# Editing an antibody Fv against transcription initiation factor TFIIIB

The starting design is an antibody Fv, a pair of heavy and light variable domains, modelled against transcription initiation factor TFIIIB, or possibly one domain of it.

Target sequence: MKKSGKCPKCGSDNILFIPGKVGAYGAGNNIPIGLTTLSSILVERYVCCKCGFSEEWVDISDIEKLEKKYGK

Starting design: VH: QVQLVQSGGGVVQPRRSLRLSCAASGFTFSSYDMHWVRQAPGKGLEWVAVIEDESGNKYYADSVKGRFTVSRDNSKNTLYLQMNSLRAEDTSVYYCARIVNSNVVRINSPDNDDTWGQGTLVTVSS VL: QPVLTQPPSASGSPGQRVTISCSGSSSYIGGGGVNWYQQLPGTAPKLLIYSNKFRASGVPDRFSGSKSGTSASLAISGLQSEDEAVYYCAAYTDNPSETVVFGGGTKLTVL

Predicted starting complex, target first:
């Protein structure tokens, strides 16, 4: 979906992109890694508008933070 | 061709009124939120107002709230900005624009581009 | 108050790569999507990049956008004299009194 621009489940090219966000009270698409929203990792979402299959992606530079917090 | 053509600017005295027009063509005008953005001479861009496509809701920057009114006539594909109680600090080039929503986009849409009018100078001077 | 901060100026020589940063209030914006605009003197802004990373139609691939943490970046590789302009970041917000916010702009000089 992210690289191909097409849904891997149905082949549709009708794809919606929603960037990651952290709003008030943790609103938006993110992964908490601490006690405050300032530390949260942003998560991008791609949604197939034909079949509803969706993917989420984390920036590769944030993977170390995720592993440090949750990978052990 | 997708186009926004503006008219209605000029030189006016403080506390007077002026109406700007923005005629749209080449896209389904009624399906898009429409914005006004201004730029004072030598300064940056400042968002002024929006009128939403479906709801018709109107939102304004605090600097113009209560003095400016945005409106649209979908039968004429035309956006308007009524500017009342004009002040010297309202002196700017005013743009009408269709602006891509930075927070939700359809990736393969041919409509993932902005359209901006050519700009209309409004000078408020005594 | 502007919620998107850009350096007021940037410069580079022809053929070089230049980046322009845009950062928002981390507690206020939370890192949502950012559009990038080019404004040549006396003209309306032209959309280059939308939603952090997608190029608008007809924009050369030497323009690219990215986002890392609370900061967005516009990168221009293979810098050309025609790239001399003012560059703005912009974002939709949840604030009805500021539906779209613009950064202060970065004047790019090609040396």
């Amino acid at each position: 979906m992210k690289k191909s621009g097409k849904c891997p489940k149905c082949g549709s090219d009708n794809i919606l992109f929603i960037p990651g966000k952290v709003g008030a009270y943790g609103a938006g698409n993110n992964i908490p890694i601490g006690l405050t929203t300032l530390s949260s990792i942003l998560v991008e979402r791609y949604v197939c508008c034909k079949c509803g299959f969706s993917e989420e992606w984390v920036d590769i530079s944030d993977i170390e933070k995720l592993e440090k917090k949750y990978g052990k | 061709q997708v186009q926004l053509v503006q008219s209605g600017g000029g030189v006016v005295q403080p506390r007077r009124s002026l109406r700007l027009s923005c005629a749209a063509s080449g896209f389904t005008f009624s399906s898009y939120d429409m914005h006004w953005v201004r730029q004072a001479p030598g300064k940056g861009l400042e968002w002024v107002a929006v009128i939403e496509d479906e709801s018709g809701n109107k939102y304004y920057a605090d600097s113009v709230k209560g003095r400016f009114t945005v409106s649209r006539d979908n039968s004429k594909n035309t956006l308007y900005l009524q500017m009342n109680s004009l002040r010297a600090e309202d002196t700017s080039v005013y743009y009408c624009a269709r602006i891509v929503n930075s927070n939700v986009v359809r990736i393969n849409s041919p409509d993932n581009d902005d359209t901006w009018g050519q700009g209309t100078l409004v000078t408020v001077s005594s | 108050q502007p919620v998107l901060t850009q350096p007021p100026s940037a410069s580079g020589s022809p053929g070089q790569r230049v980046t322009i940063s845009c950062s928002g209030s981390s507690s206020y914006i939370g890192g949502g999507g950012v559009n990038w605009y080019q404004q040549l003197p006396g003209t309306a802004p032209k959309l280059l990049i939308y939603s952090n990373k997608f190029r608008a139609s007809g924009v050369p691939d030497r323009f690219s956008g990215s986002k890392s943490g609370t900061s967005a970046s516009l990168a221009i590789s293979g810098l050309q004299s025609e790239d001399e302009a003012v560059y703005y970041c912009a974002a939709y917000t949840d604030n009805p009194s500021e539906t779209v916010v613009f950064g202060g702009g970065t004047k790019l000089t090609v040396l």

Numbering is sequential along each chain, not by an antibody scheme. Binder residues are labelled heavy or light.

CDR-H3 lies along a target strand, where heavy Val105 and Ile107 form backbone hydrogen bonds with target Phe17 and Ile15, respectively. CDR-L2 gathers around the same phenylalanine, while CDR-L1 and CDR-L3 reach target Val22 and Lys21.

Every structure and change in binding here is computed, not measured. Each mutant is compared with the parent sequence, the best design up to that point.

## 1. Heavy p.Arg106Met, light p.Ser51Leu/p.Phe54Arg

Heavy Arg106 hydrogen-bonds to target Asn14, while light Ser51 and Phe54 rest against target Phe17. In silico, this mutant's affinity declines relative to the parent sequence, which is kept.

The mutant cannot be placed reliably, so its contacts are unknown. Replacing an aromatic neighbour of target Phe17 with a charged one may contribute.

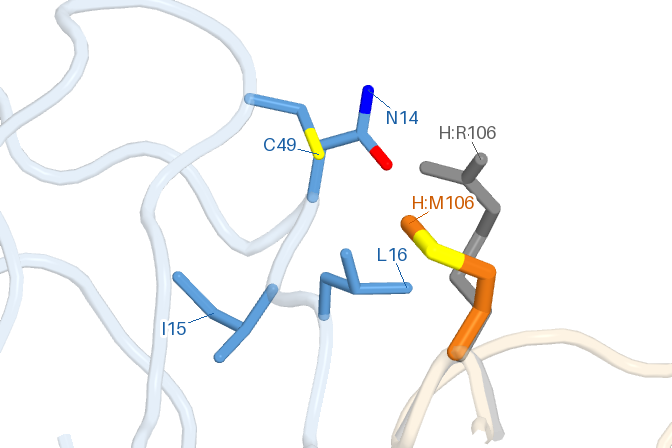
Heavy p.Arg106Met, with the old side chain in gray, the new one in orange, and target Asn14, Ile15, Leu16 and Cys49 in blue. Throughout, dashed lines are the polar contacts of just the one model drawn; the discussion ignores those that don't recur across predictions.

## 2. Light p.Gly31Glu/p.Gly32Lys/p.Phe54Ser

Light Gly31 grazes target Gly20 and Leu42, light Gly32 grazes target Gly20 and Lys21, and light Phe54 covers target Phe17. The predicted status of these edits is diminished affinity, and they are dropped.

No dependable pose emerges. Long side chains may crowd a loop that relied on glycine's flexibility, and serine offers little packing surface.

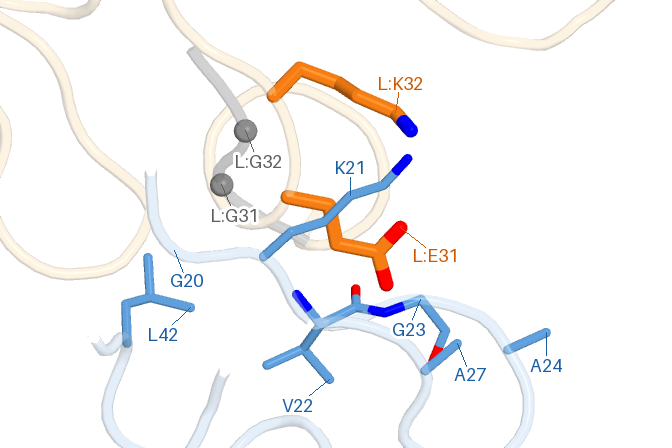
Light p.Gly31Glu/p.Gly32Lys, laid onto the earlier design's pose, near target Gly20, Lys21, Val22 and Leu42.

## 3. Heavy p.Asp33Ser/p.Asn103Asp/p.Arg106Asn

Heavy Asp33 has no stable target contact, heavy Asn103 skims target Phe17, Ile18 and Pro19, and heavy Arg106 hydrogen-bonds to target Asn14. As a result of these edits, predicted affinity increases, and the mutant becomes the parent sequence.

Heavy Asn106 keeps the hydrogen bond and also meets target Leu16, while heavy Val104 gains packing against target Ile18. Heavy Ser33 and Asp103 add no contacts. The shorter asparagine may let CDR-H3 settle closer to the strand, though no edit is tested alone.

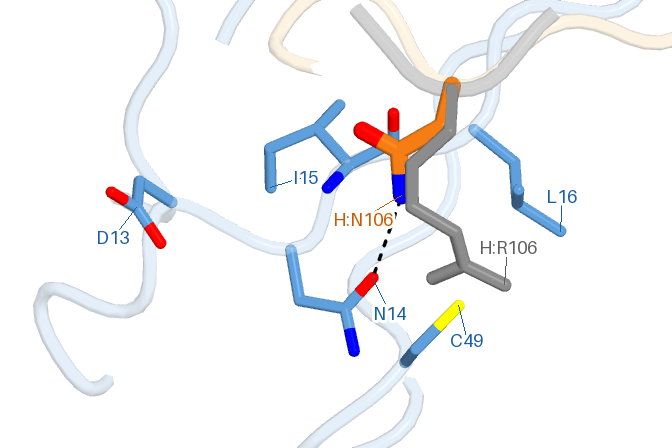
Heavy p.Arg106Asn beside target Asn14, Leu16 and Cys49.

## 4. Heavy p.Asp103Phe, light p.Lys53Tyr

Heavy Asp103 only brushes the target. Light Lys53 touches target Phe17, forms a salt bridge with target Glu44 and hydrogen-bonds to target Tyr46, but lies near the like-charged target Lys2. This mutant is predicted to be affinity-lowering and is set aside.

Heavy Phe103 leans on target Lys21, and light Tyr53 packs against target Phe17 and Glu44, hydrogen-bonding to the latter. The new packing may not repay the loss of charged side chains.

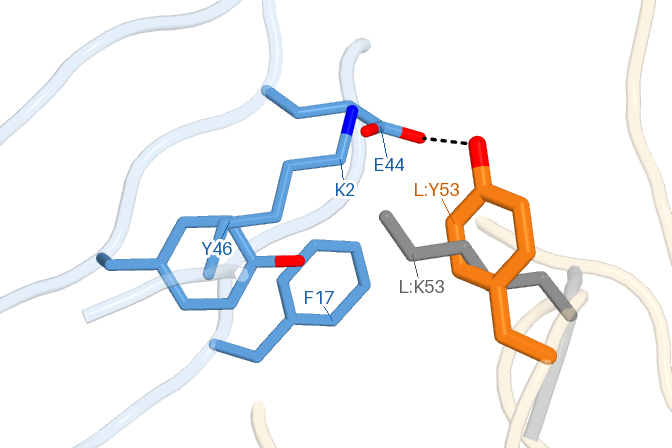
Light p.Lys53Tyr among target Lys2, Phe17, Glu44 and Tyr46.

## 5. Heavy p.Asp103Tyr, light p.Phe54Tyr

Heavy Asp103 skims target Phe17 through Pro19, and light Phe54 lies against target Phe17. Given these edits, modelled binding drops, so the parent sequence stays.

Heavy Tyr103 meets target Lys21, and light Tyr54 retains its ring contact. An acid may suit the lysine's neighbourhood better than a ring, or the light chain's extra hydroxyl may fit poorly.

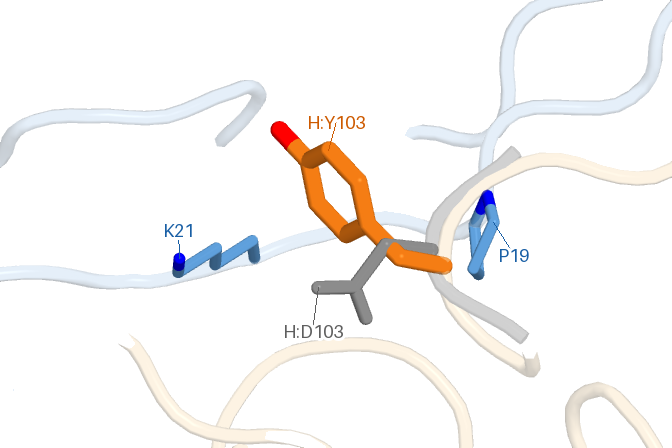
Heavy p.Asp103Tyr near target Pro19 and Lys21.

## 6. Heavy p.Asn108Asp, light p.Lys53Arg/p.Asp94Asn

Heavy Asn108 hydrogen-bonds to the backbone of target Gly5 and Asp13. Light Lys53 and Asp94 form salt bridges with target Glu44 and Lys21, respectively. In silico, affinity declines steeply relative to the parent sequence, and the edits are discarded.

The pose is uncertain, leaving only chemical inference. Aspartate lacks asparagine's hydrogen-bond donor and could repel target Asp13, while neutral light Asn94 cannot form a salt bridge.

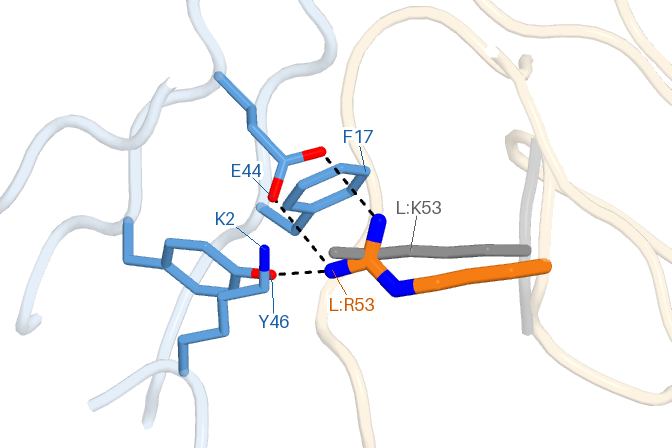
Light p.Lys53Arg with target Lys2, Phe17, Glu44 and Tyr46.

## 7. Heavy p.Asp103Asn/p.Ile107Thr

Heavy Asp103 makes glancing contact, whereas heavy Ile107 nestles against target Ile15 and Phe17. The predicted status of this pair is greatly diminished affinity, and neither edit is kept.

Heavy Asn103 remains peripheral. Heavy Thr107 keeps the backbone pairing and its contact with target Phe17, but trades packing against target Ile15 for a hydrogen bond to that residue's backbone. A small polar group probably suits this hydrophobic patch poorly, and losing the acid may add to the cost.

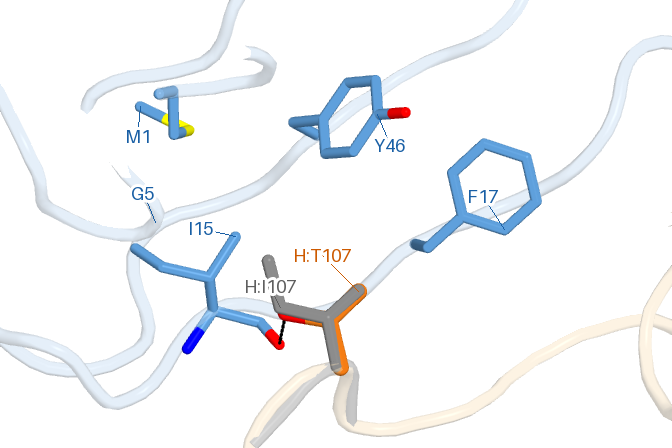
Heavy p.Ile107Thr facing target Ile15, Phe17 and Tyr46.

## 8. Heavy p.Val105Phe/p.Asn106Tyr, light p.Gly30Arg/p.Lys53Tyr

Heavy Val105 pairs with and packs against target Phe17, and heavy Asn106 contacts target Asn14 and Leu16. Light Gly30 shares a backbone hydrogen bond with target Val22, and light Lys53 bridges to target Glu44. As a result of these edits, computed affinity increases, and all are carried forward.

The pose shifts. Heavy Phe105 preserves valine's contacts, and heavy Tyr106 spreads across target Asn14, Leu16 and Cys49. Light Tyr53 packs against and hydrogen-bonds to target Glu44, while light Arg30 finds no lasting partner. Elsewhere, heavy Asp103 gains a salt bridge with target Lys21, light Phe54 reaches target Tyr46, and light Ser51 leaves target Phe17.

Broader aromatic packing plausibly helps. Light p.Lys53Tyr also appears in the unfavorable mutant 4, a reminder that a group's outcome does not grade each member.

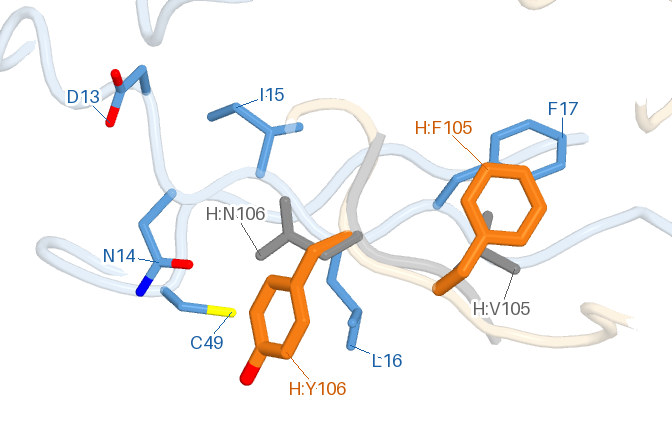
Heavy p.Val105Phe/p.Asn106Tyr along target Asn14, Leu16, Phe17 and Cys49.

## 9. Heavy p.Phe105Ile, light p.Thr99Pro/p.Val100Leu

Heavy Phe105 engages target Phe17, while light Thr99 and Val100 have no consistent target contact. This mutant is predicted to be affinity-lowering and is not retained.

Heavy Ile105 keeps the backbone bond and packing, and the new light residues remain unengaged, but heavy Ile107 loses touch with target Gly5. The ring may seat CDR-H3 better, or the light edits may reshape CDR-L3.

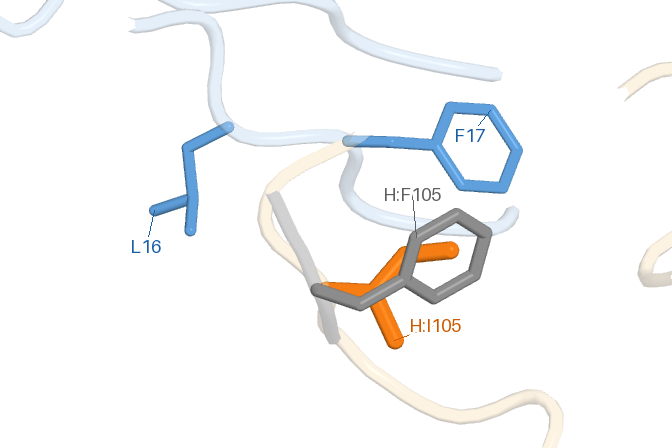
Heavy p.Phe105Ile beside target Leu16 and Phe17.

## 10. Heavy p.Val100Phe/p.Ser102Leu, light p.Asn95Thr

Heavy Val100, heavy Ser102 and light Asn95 all lack persistent target contacts. Given these edits, predicted binding rises, making this mutant the parent sequence.

Their replacements lack such contacts too, so the interface does not explain the gain. Better internal support for the loops is one possibility.

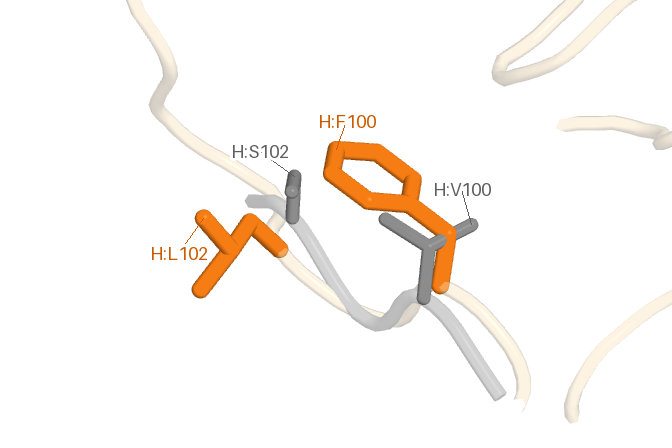
Heavy p.Val100Phe/p.Ser102Leu, with no target residue close enough to draw.

## 11. Heavy p.Asp103Gln/p.Tyr106Gln

In the current parent sequence's model, heavy Asp103 only grazes target Phe17 and Pro19, while heavy Tyr106 covers target Asn14, Leu16 and Cys49. In silico, the mutant's affinity declines sharply, and it is dropped.

Heavy Gln103 makes faint contacts, including one with target Lys21. Heavy Gln106 touches and hydrogen-bonds to target Asn14 but abandons the rest of the patch. Lost coverage and lost charge are both plausible causes.

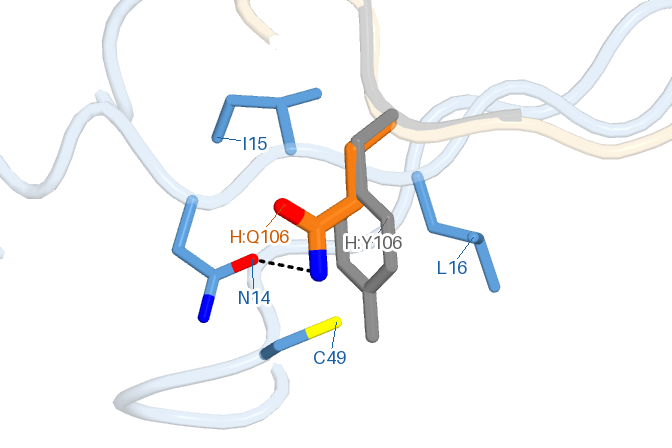
Heavy p.Tyr106Gln near target Asn14, Leu16 and Cys49.

## 12. Heavy p.Val104Gln/p.Phe105Leu, light p.Phe54Ile

Heavy Val104 rests on target Leu16 and Ile18, heavy Phe105 on target Phe17, and light Phe54 on target Phe17 and Tyr46. The computed status here is severely diminished affinity, so the parent sequence stands.

The model yields no trustworthy placement. Putting a polar amide against hydrophobic residues while removing aromatic rings probably undermines the interface core.

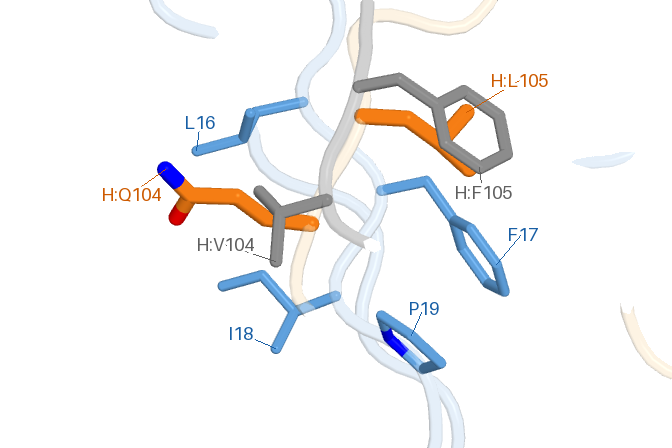
Heavy p.Val104Gln/p.Phe105Leu with target Leu16, Phe17, Ile18 and Pro19.

## 13. Heavy p.Tyr106Phe/p.Ile107Leu, light p.Arg30Leu

Heavy Tyr106 covers target Asn14, Leu16 and Cys49, and heavy Ile107 fits among target Gly5, Ile15, Phe17 and Tyr46. Light Arg30 now hydrogen-bonds to the backbone of target Ser40 and touches target Leu42. As a result of these edits, expected affinity decreases, and none is kept.

Heavy Phe106 covers the same patch, but heavy Leu107 misses target Gly5 and light Leu30 disengages. Those losses may explain the decline, suggesting that even side-chain branching can matter.

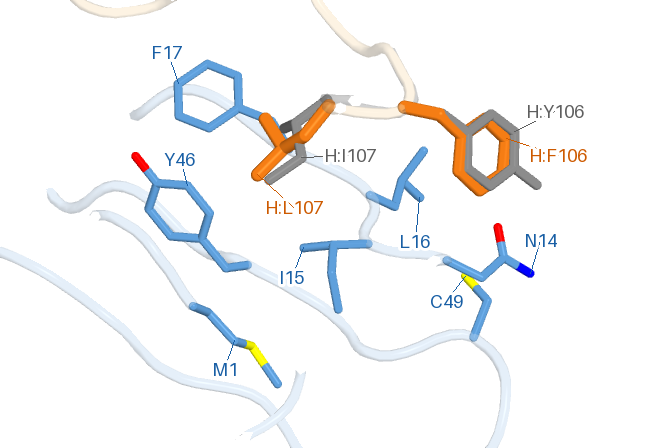
Heavy p.Tyr106Phe/p.Ile107Leu among target Asn14, Ile15, Leu16, Phe17, Tyr46 and Cys49.

## 14. Heavy p.Glu52Gln, light p.Ala56Pro

Neither heavy Glu52 in CDR-H2 nor light Ala56 in CDR-L2 touches the target consistently. This mutant is predicted to be affinity-enhancing and becomes the parent sequence.

The new residues gain no stable contacts, and a salt bridge between light Lys67 and target Asp59 disappears, so contacts leave the improvement unexplained. Altered overall charge or a stiffer loop might contribute.

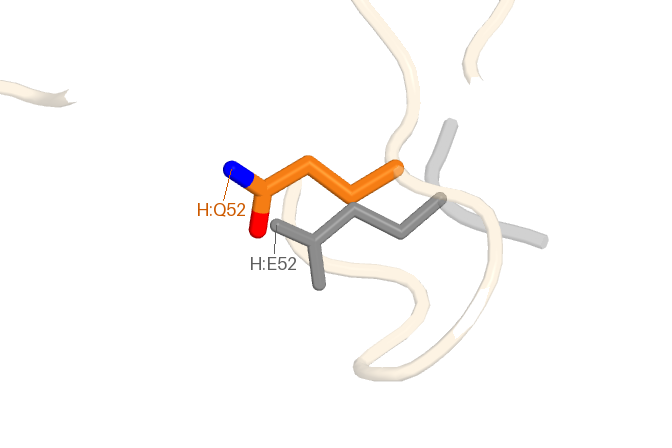
Heavy p.Glu52Gln, with no target residue near enough to show.

## 15. Heavy p.Phe100Val/p.Tyr106Asn, light p.Phe54Tyr

Heavy Phe100 has no regular target partner, heavy Tyr106 spans target Asn14, Leu16 and Cys49, and light Phe54 meets target Phe17 and Tyr46. Given these edits, predicted binding drops, and the parent sequence is retained.

Heavy Val100 remains unengaged. Heavy Asn106 and light Tyr54 trade packing for hydrogen bonds to target Asn14 and Tyr46, respectively. Packing also disappears between heavy Ile107 and target Phe17, light Arg30 and target Leu42, and light Tyr53 and target Glu44. The new bonds apparently cannot compensate for a looser interface.

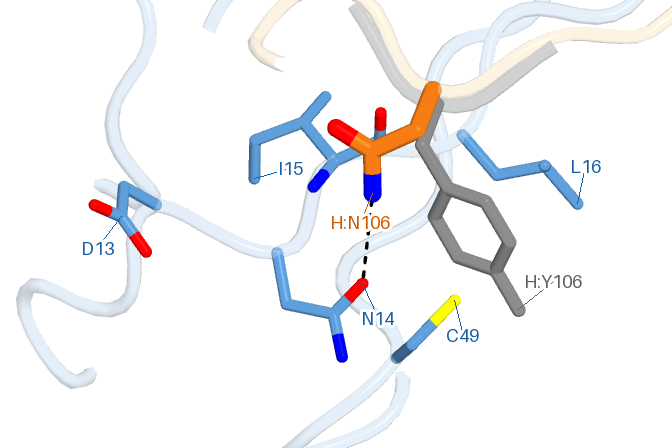
Heavy p.Tyr106Asn beside target Asn14, Leu16 and Cys49.

## The final design

Mutant 14 is the best overall, with predicted binding far better than the start. It carries heavy p.Asp33Ser/p.Glu52Gln/p.Val100Phe/p.Ser102Leu/p.Asn103Asp/p.Val105Phe/p.Arg106Tyr and light p.Gly30Arg/p.Lys53Tyr/p.Ala56Pro/p.Asn95Thr, and its interface is modelled with confidence.

Final sequence: VH: QVQLVQSGGGVVQPRRSLRLSCAASGFTFSSYSMHWVRQAPGKGLEWVAVIQDESGNKYYADSVKGRFTVSRDNSKNTLYLQMNSLRAEDTSVYYCARIFNLDVFYINSPDNDDTWGQGTLVTVSS VL: QPVLTQPPSASGSPGQRVTISCSGSSSYIRGGGVNWYQQLPGTAPKLLIYSNYFRPSGVPDRFSGSKSGTSASLAISGLQSEDEAVYYCAAYTDTPSETVVFGGGTKLTVL

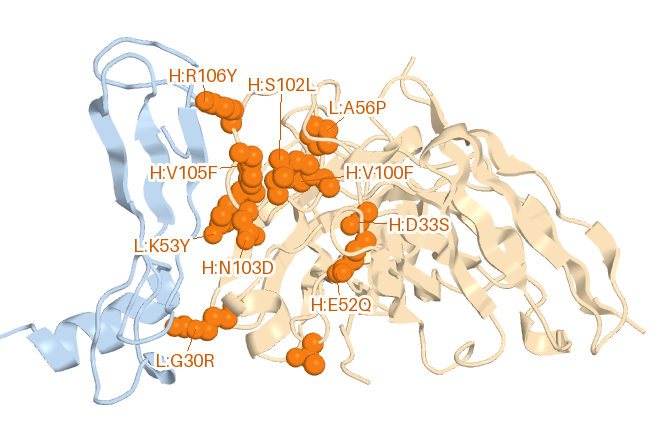
The final complex, with the target in pale blue, the binder in pale orange, and side chains that differ from the start as orange spheres.

## What this target wants from a binder

The predictions favor a CDR-H3 that pairs with the backbone of target Ile15 and Phe17 and covers the surrounding hydrophobic surface. That means nonpolar heavy Val104, aromatic heavy Phe105 and Tyr106, and branched, hydrophobic heavy Ile107. Polar residues flank this core: heavy Asp103 offers an acid to target Lys21, and heavy Asn108 offers an amide to the target backbone.

They also favor light Phe54 against target Phe17 and Tyr46. In the final pose, light Tyr53 engages target Glu44 and light Arg30 reaches target Ser40 and Leu42.

Because the edits come in groups, these preferences are inferences. The predictions discourage polar residues at heavy 104 or 107, removing the acid at heavy 103 or adding one at heavy 108, replacing light Phe54, and giving up the rings at heavy 105 and 106, even in exchange for a hydrogen bond.